Mutations in a minibinder against a bacterial integron gene cassette protein

Target sequence: MKNLEPSVIRQRLIIEGHYGINADGKTIKYYLKELSKVLKMRIFSGPYSWPPDKWDNQDVPLYELNGFVAWTESGCHVYAWRKVKFFTSDIYSCKKFDVKKVVMFTKDFFKSKDLVHQEI

Starting binder sequence: SDLRYKFQIDHMYRFYVMMAQRGGEPADVEQLLIDLYKLAKRHGDDEFARFVQRQLDEFRRRN

Structure prediction before any mutation:
Amino acid sequence: MKNLEPSVIRQRLIIEGHYGINADGKTIKYYLKELSKVLKMRIFSGPYSWPPDKWDNQDVPLYELNGFVAWTESGCHVYAWRKVKFFTSDIYSCKKFDVKKVVMFTKDFFKSKDLVHQEI
Amino acid sequence: SDLRYKFQIDHMYRFYVMMAQRGGEPADVEQLLIDLYKLAKRHGDDEFARFVQRQLDEFRRRN
């Protein structure tokens, strides 16, 4: 891909896989908080999750989990589908980060056996 | 490093809208609105900052 503006650092990473843990909104917030530490990113806003914590102990007809954290250098969105235990973690950053470190952390956190990633 | 204002505002606002429409944690909704206001003010987008302030005032009145 042609680098139209070399003076702007842009690093994008897409991670996905099936998770082997039980996950709820608190899990996603904790992942995002710990990911921020792993990447040494300053949190500007969040992390946030949906649905609210009060729904996590019941069957929710809509089975998605949403998570978001805004860093001063960009952010991360997490989506999960509870019925199939599938997740994505999408990172966009204006600061260089260690892809192998992020991928290893994410795999360990979610206990995923089939995790894949692509840097864009 | 500088974050692109429009990109950051869009992502934060979309998450706010989702929580507002579908029922998010009240503390999270309030904090995200506060942070949206801060970001808009930092970039001189006073029109959007005023809009966010109105949403925050309404949220606080109802919660």

The target was a bacterial integron gene cassette protein, possibly a single domain of it. The site consisted mainly of strands rich in aromatic residues, including Tyr48, Trp50, Phe68, His77 and Tyr92, bordered by loops carrying Phe44, Ser45, Glu73 and Cys94. The 63-residue binder met it with two helices and their connecting loop.

All structures and effects described here were computed, not determined by experiment. Each mutant of the binder was made from, and compared with, the best design so far, called the parent sequence.

With glutamine 8 to glutamate and glycine 24 to asparagine, the predicted interface was far worse than that of the parent sequence. Gln8, in the first helix, had hydrogen-bonded to the backbone of target Trp71, while Gly24, in the loop, only grazed target Trp50 and Pro52. The mutant could not be placed reliably. Glutamate's inability to donate a hydrogen bond may have contributed.

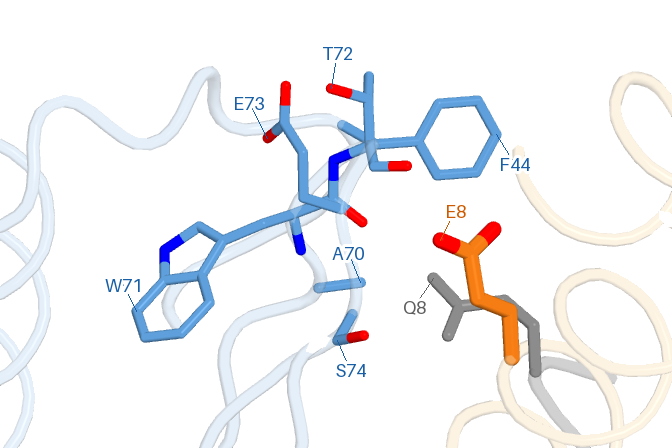
Glutamine 8 to glutamate near target Ala70, Trp71 and Ser74, with the old side chain gray, the new one orange and target residues blue. The close-ups each come from a single predicted structure, whose polar contacts are dashed; some don't hold up in repeat predictions, and the text doesn't count them.

Under methionine 18 to glutamine, predicted binding was severely impaired, and the binder's position became uncertain. Met18, in the first helix, had rested against target Trp50 and Asn66. A polar amide probably suited the tryptophan ring less well than methionine did.

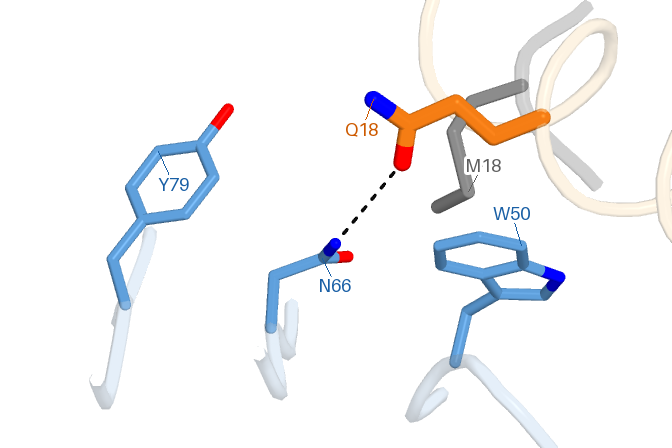
Methionine 18 to glutamine near target Trp50, Asn66 and Tyr79.

The arginine 4 to histidine mutant was predicted to bind more strongly than the parent sequence. Arg4, early in the first helix, had made no consistent contact, whereas His4 packed against target Cys94. The compact ring may have settled more readily than the long, flexible arginine. His4 was carried forward.

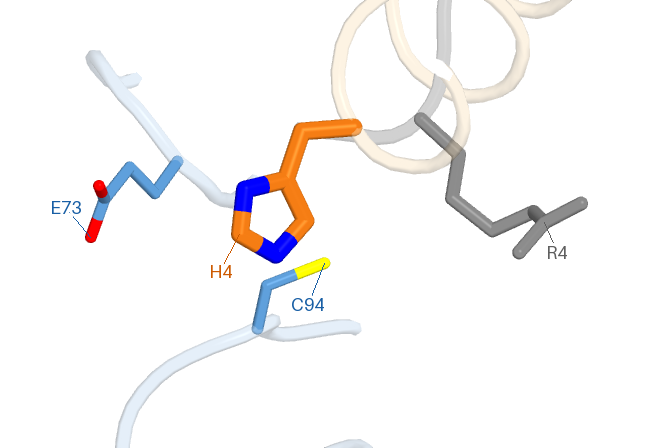
Arginine 4 to histidine near target Glu73 and Cys94.

With arginine 22 to histidine and glutamate 25 to lysine, both in the loop, computed binding came out weaker. Arg22 had lain against target Trp50 and formed a salt bridge with target Glu64. His22 made only glancing contacts, and Lys25 sat near the like charge of target Lys29, so both changes plausibly cost something. The binder also lost contacts at His11, Gly23 and Asp28.

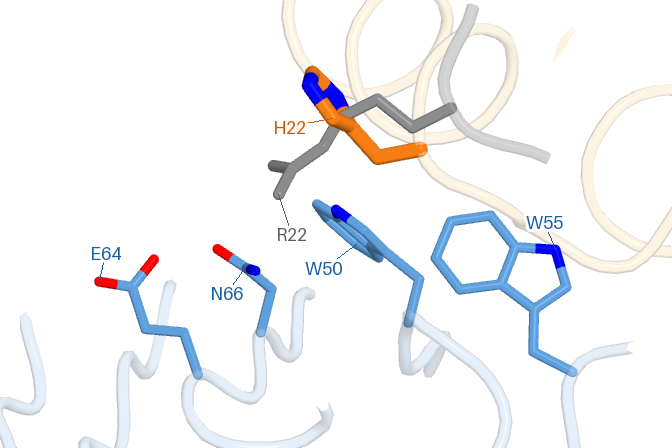
Arginine 22 to histidine near target Trp50, Trp55 and Glu64.

The mutant combining methionine 18 to tyrosine and leucine 32 to tryptophan performed far worse in prediction and had no dependable binding mode. Met18 had contacted target Trp50, and Leu32, in the second helix, target Tyr48. Either large ring may have crowded its aromatic neighbor.

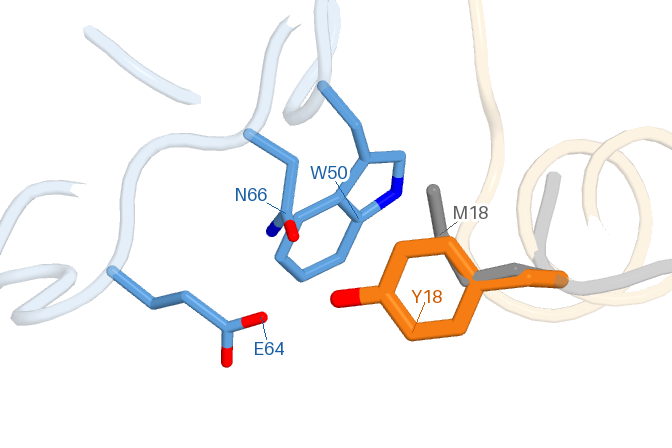
Methionine 18 to tyrosine, laid onto the earlier design's pose, near target Trp50, Glu64 and Asn66.

For phenylalanine 15 to glutamate with glycine 24 to tyrosine, the modelled interface was much poorer, with no trustworthy placement. Phe15, in the first helix, had covered target Tyr48, Asn66, Gly67 and Phe68. Burying a charge there was probably costly, although replacing the loop glycine could also have mattered.

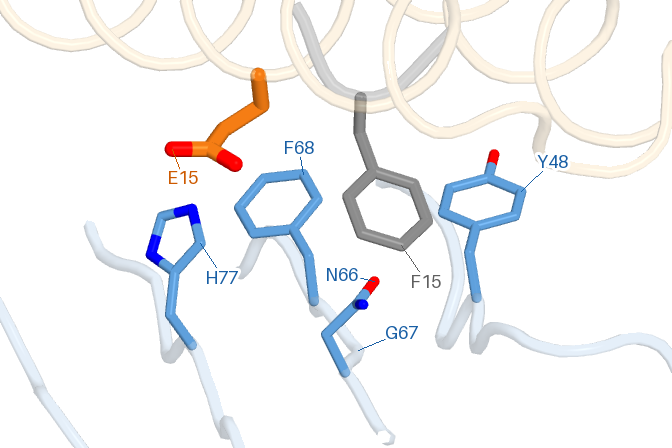
Phenylalanine 15 to glutamate near target Tyr48, Asn66 and Phe68.

Under aspartate 35 to asparagine and leucine 39 to isoleucine, predicted binding was sharply impaired and the arrangement was unresolved. In the second helix, Asp35 had hydrogen-bonded to target Ser45 and Tyr48, and Leu39 had leaned on target Phe44. Asparagine is a weaker acceptor and isoleucine branches nearer the backbone, so either could have disturbed the fit.

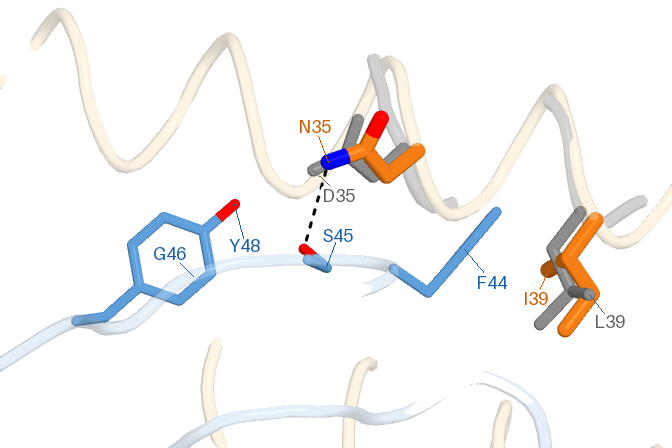
Aspartate 35 to asparagine and leucine 39 to isoleucine near target Phe44, Ser45 and Tyr48.

The mutant with aspartate 35 to glutamate and arginine 42 to glycine was expected to bind far more weakly, and no clear complex emerged. Arg42 had only brushed target Phe44, but glycine can destabilize a helix. Glutamate kept the charge at position 35 yet may have been too long for its hydrogen bonds.

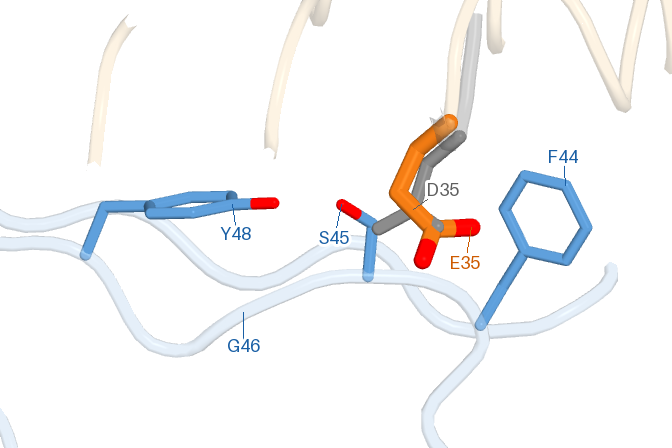
Aspartate 35 to glutamate near target Phe44, Ser45 and Tyr48.

With methionine 18 to phenylalanine and leucine 32 to phenylalanine, computed binding came out far weaker, with an uncertain pose. The aliphatic side chains beside target Trp50 and Tyr48 had again become rings, suggesting that at least one position tolerated them poorly.

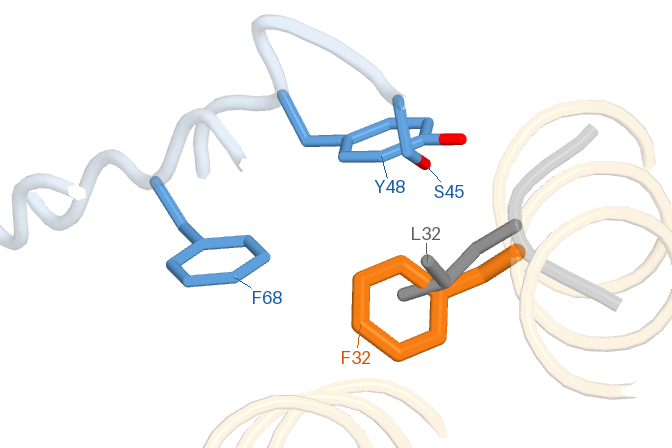
Leucine 32 to phenylalanine near target Ser45, Tyr48 and Phe68.

The mutant pairing methionine 18 to glutamine with aspartate 28 to glutamate performed worse in prediction. Gln18 stayed against target Trp50 and hydrogen-bonded to target Asn66. Glu28, in the second helix, kept aspartate's salt bridge with target Lys29 and its contact with target Tyr48. Binder His4 and Phe15 also gained contacts, so the contacts did not explain the loss. It was milder than for Gln18 alone, but the parent sequence now included His4, so Glu28 could not be credited.

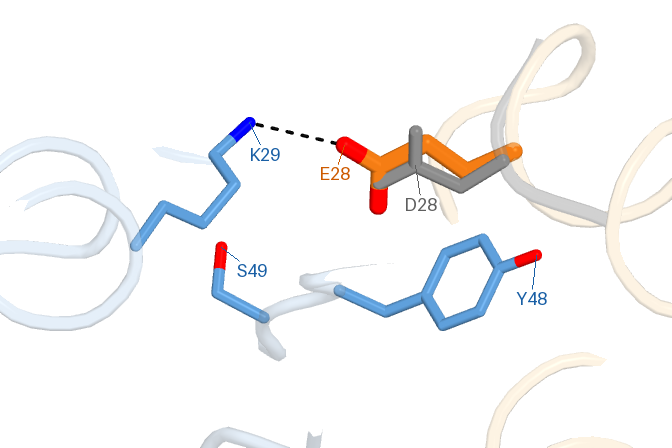
Aspartate 28 to glutamate near target Lys29, Tyr48 and Ser49.

For arginine 22 to leucine, the predicted interface was far worse, and the binder found no reliable position. Leucine could not reproduce the salt bridge with target Glu64. Together with the histidine result, this suggested that arginine's charge and reach helped hold the loop.

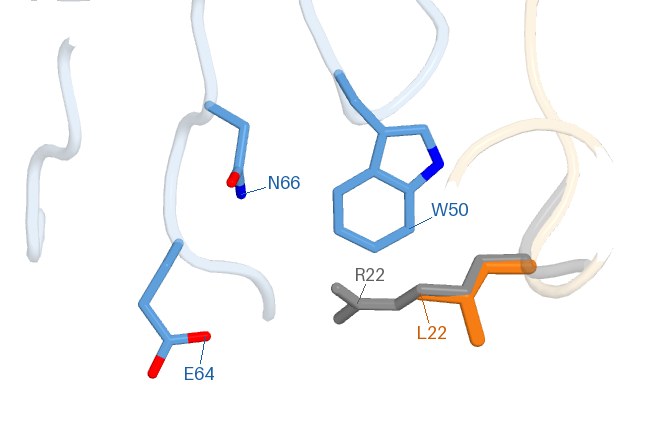
Arginine 22 to leucine near target Trp50, Glu64 and Asn66.

Under glycine 24 to leucine and aspartate 35 to serine, modelled binding was greatly impaired and the pose was undetermined. Serine was probably too short to bridge target Ser45 and Tyr48, and leucine may have strained the loop.

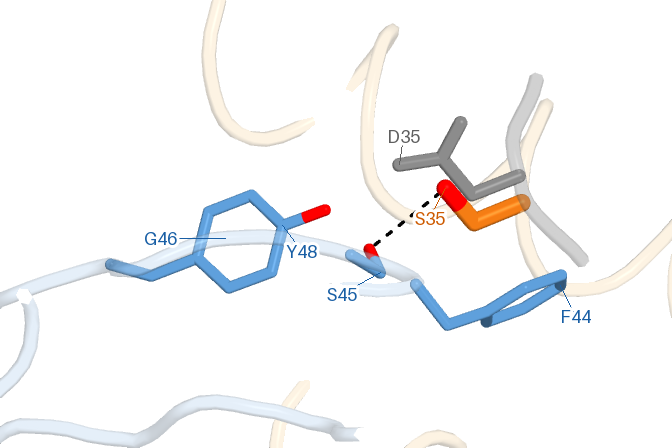
Aspartate 35 to serine near target Phe44, Ser45 and Tyr48.

The mutant with glycine 24 to alanine and leucine 39 to phenylalanine was predicted to bind much more weakly and could not be positioned with confidence. Gly24 had little target contact, so any role probably lay in the loop's shape. Alternatively, the new ring may have fitted poorly against target Phe44.

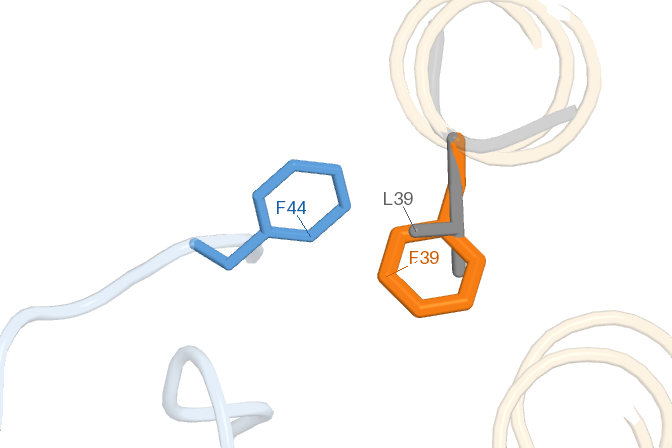
Leucine 39 to phenylalanine near target Phe44.

With phenylalanine 15 to leucine and aspartate 28 to asparagine, computed binding came out far weaker, without a settled arrangement. Leucine altered the shape facing target Tyr48 and Phe68, while asparagine removed the charge paired with target Lys29. The two effects could not be separated.

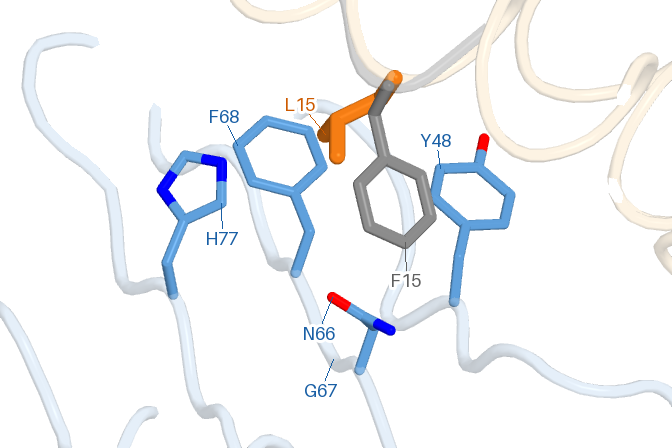
Phenylalanine 15 to leucine, laid onto the earlier design's pose, near target Tyr48, Asn66 and Phe68.

The mutant combining methionine 12 to phenylalanine and methionine 18 to tryptophan performed far worse in prediction and yielded no credible pose. Met12, in the first helix, had nestled among target Phe44, Phe68 and Ala70. Rigid rings may have been too bulky there or beside target Trp50.

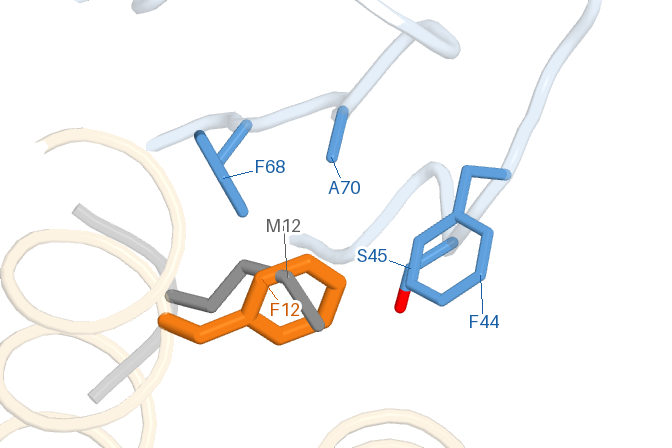
Methionine 12 to phenylalanine, laid onto the earlier design's pose, near target Phe44, Phe68 and Ala70.

For phenylalanine 7 to tyrosine with phenylalanine 15 to valine, the predicted interface was far better than that of the parent sequence. Tyr7 kept the contact with target Tyr92. Val15 retained target Phe68 and reached Trp50, giving up Tyr48, Asn66 and Gly67. The first helix gained hydrogen bonds from His4 to the backbone of target Ile9, from Gln8 to that of target Ser74, and from His11 to target His77. Meanwhile, binder Arg22 and Gly23 lost their contacts with target Trp50, and Asp28 its salt bridge. Valine, smaller than the leucine tried earlier, may have let the helix reseat, but neither mutation was tested alone. Both were carried forward.

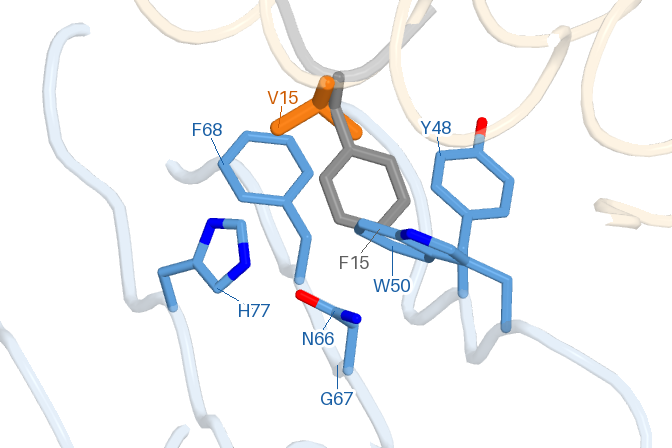
Phenylalanine 15 to valine near target Tyr48, Trp50 and Phe68.

Under histidine 11 to glutamine and leucine 39 to methionine, predicted binding was improved. Gln11 preserved the hydrogen bond to target His77 and packed against target Tyr92 in place of Phe68. Met39, like leucine, lay against target Phe44. Binder Gln8 gained hydrogen bonds to target Tyr92 and the Thr72 backbone. This richer polar network may explain the gain, though the mutations were not isolated. Both entered the parent sequence.

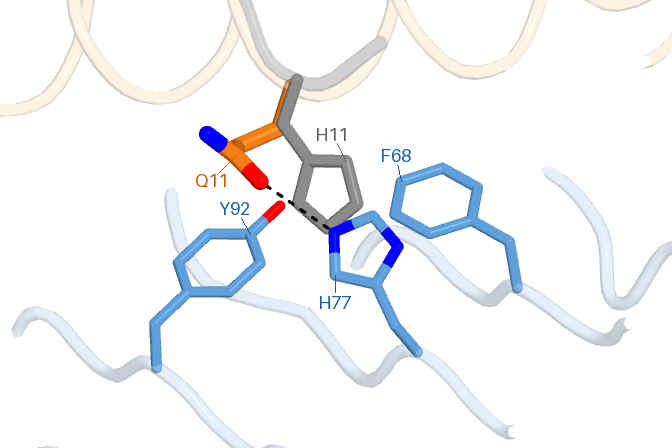
Histidine 11 to glutamine near target Phe68, His77 and Tyr92.

The glutamine 8 to methionine mutant was expected to bind more weakly. Gln8 had hydrogen-bonded to target Tyr92 and to the backbone of target Trp71, Thr72 and Ser74. Met8 merely packed against target Ala70, Glu73 and Ser74, and binder His4 replaced Gln11 against target Tyr92. As with glutamate earlier, the result suggested that this pocket favored an amide.

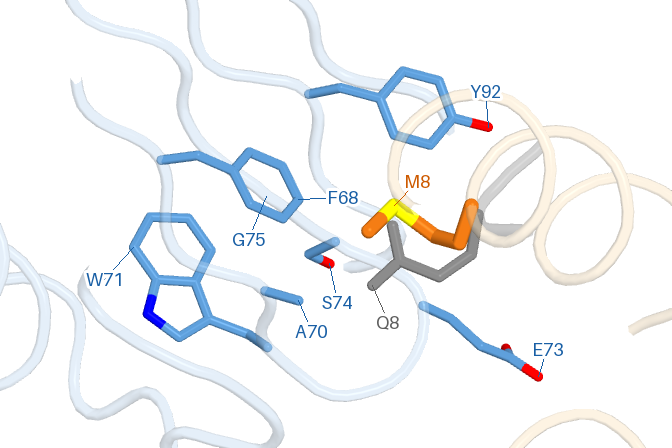
Glutamine 8 to methionine near target Ala70, Trp71, Glu73, Ser74 and Tyr92.

With tyrosine 7 to histidine and methionine 39 to leucine, computed binding came out about equal to that of the parent sequence, which was retained. His7 still met target Tyr92, and Leu39 still met target Phe44. Both swaps appeared tolerated, unless their effects cancelled.

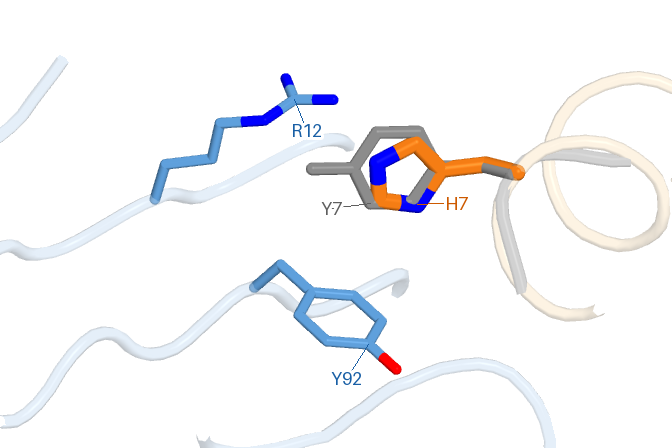
Tyrosine 7 to histidine near target Arg12 and Tyr92.

The best design carried His4, Tyr7, Gln11, Val15 and Met39. It had a confidently modelled interface and was predicted to bind far better than the starting binder.

Final binder sequence: SDLHYKYQIDQMYRVYVMMAQRGGEPADVEQLLIDLYKMAKRHGDDEFARFVQRQLDEFRRRN

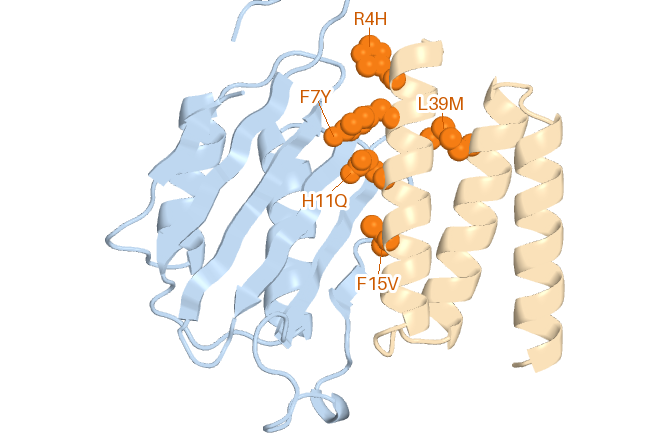
The final complex, with the target pale blue, the binder pale orange and side chains that differ from the start as orange spheres.

Overall, the predictions favored a first helix with histidine at position 4 against target Cys94, a ring at 7 against target Tyr92, and glutamines at 8 and 11 bonding to the target's Trp71–Ser74 backbone and His77. Across target Phe44, Tyr48, Trp50 and Phe68, they favored aliphatic side chains: methionine at 12, 18 and 19, valine at 15, leucine at 32, and methionine or leucine at 39. Aspartate at 35 suited the hydroxyls of target Ser45 and Tyr48.

The predictions disfavored replacing binder Gln8, Met18 or Arg22, although Arg22 was tested only before the interface shifted and was not among the final contacts. On the weaker evidence of paired mutations, they also argued against rings at 12, 32 or 39, glutamate or leucine at 15, and replacing Gly24 or Asp35.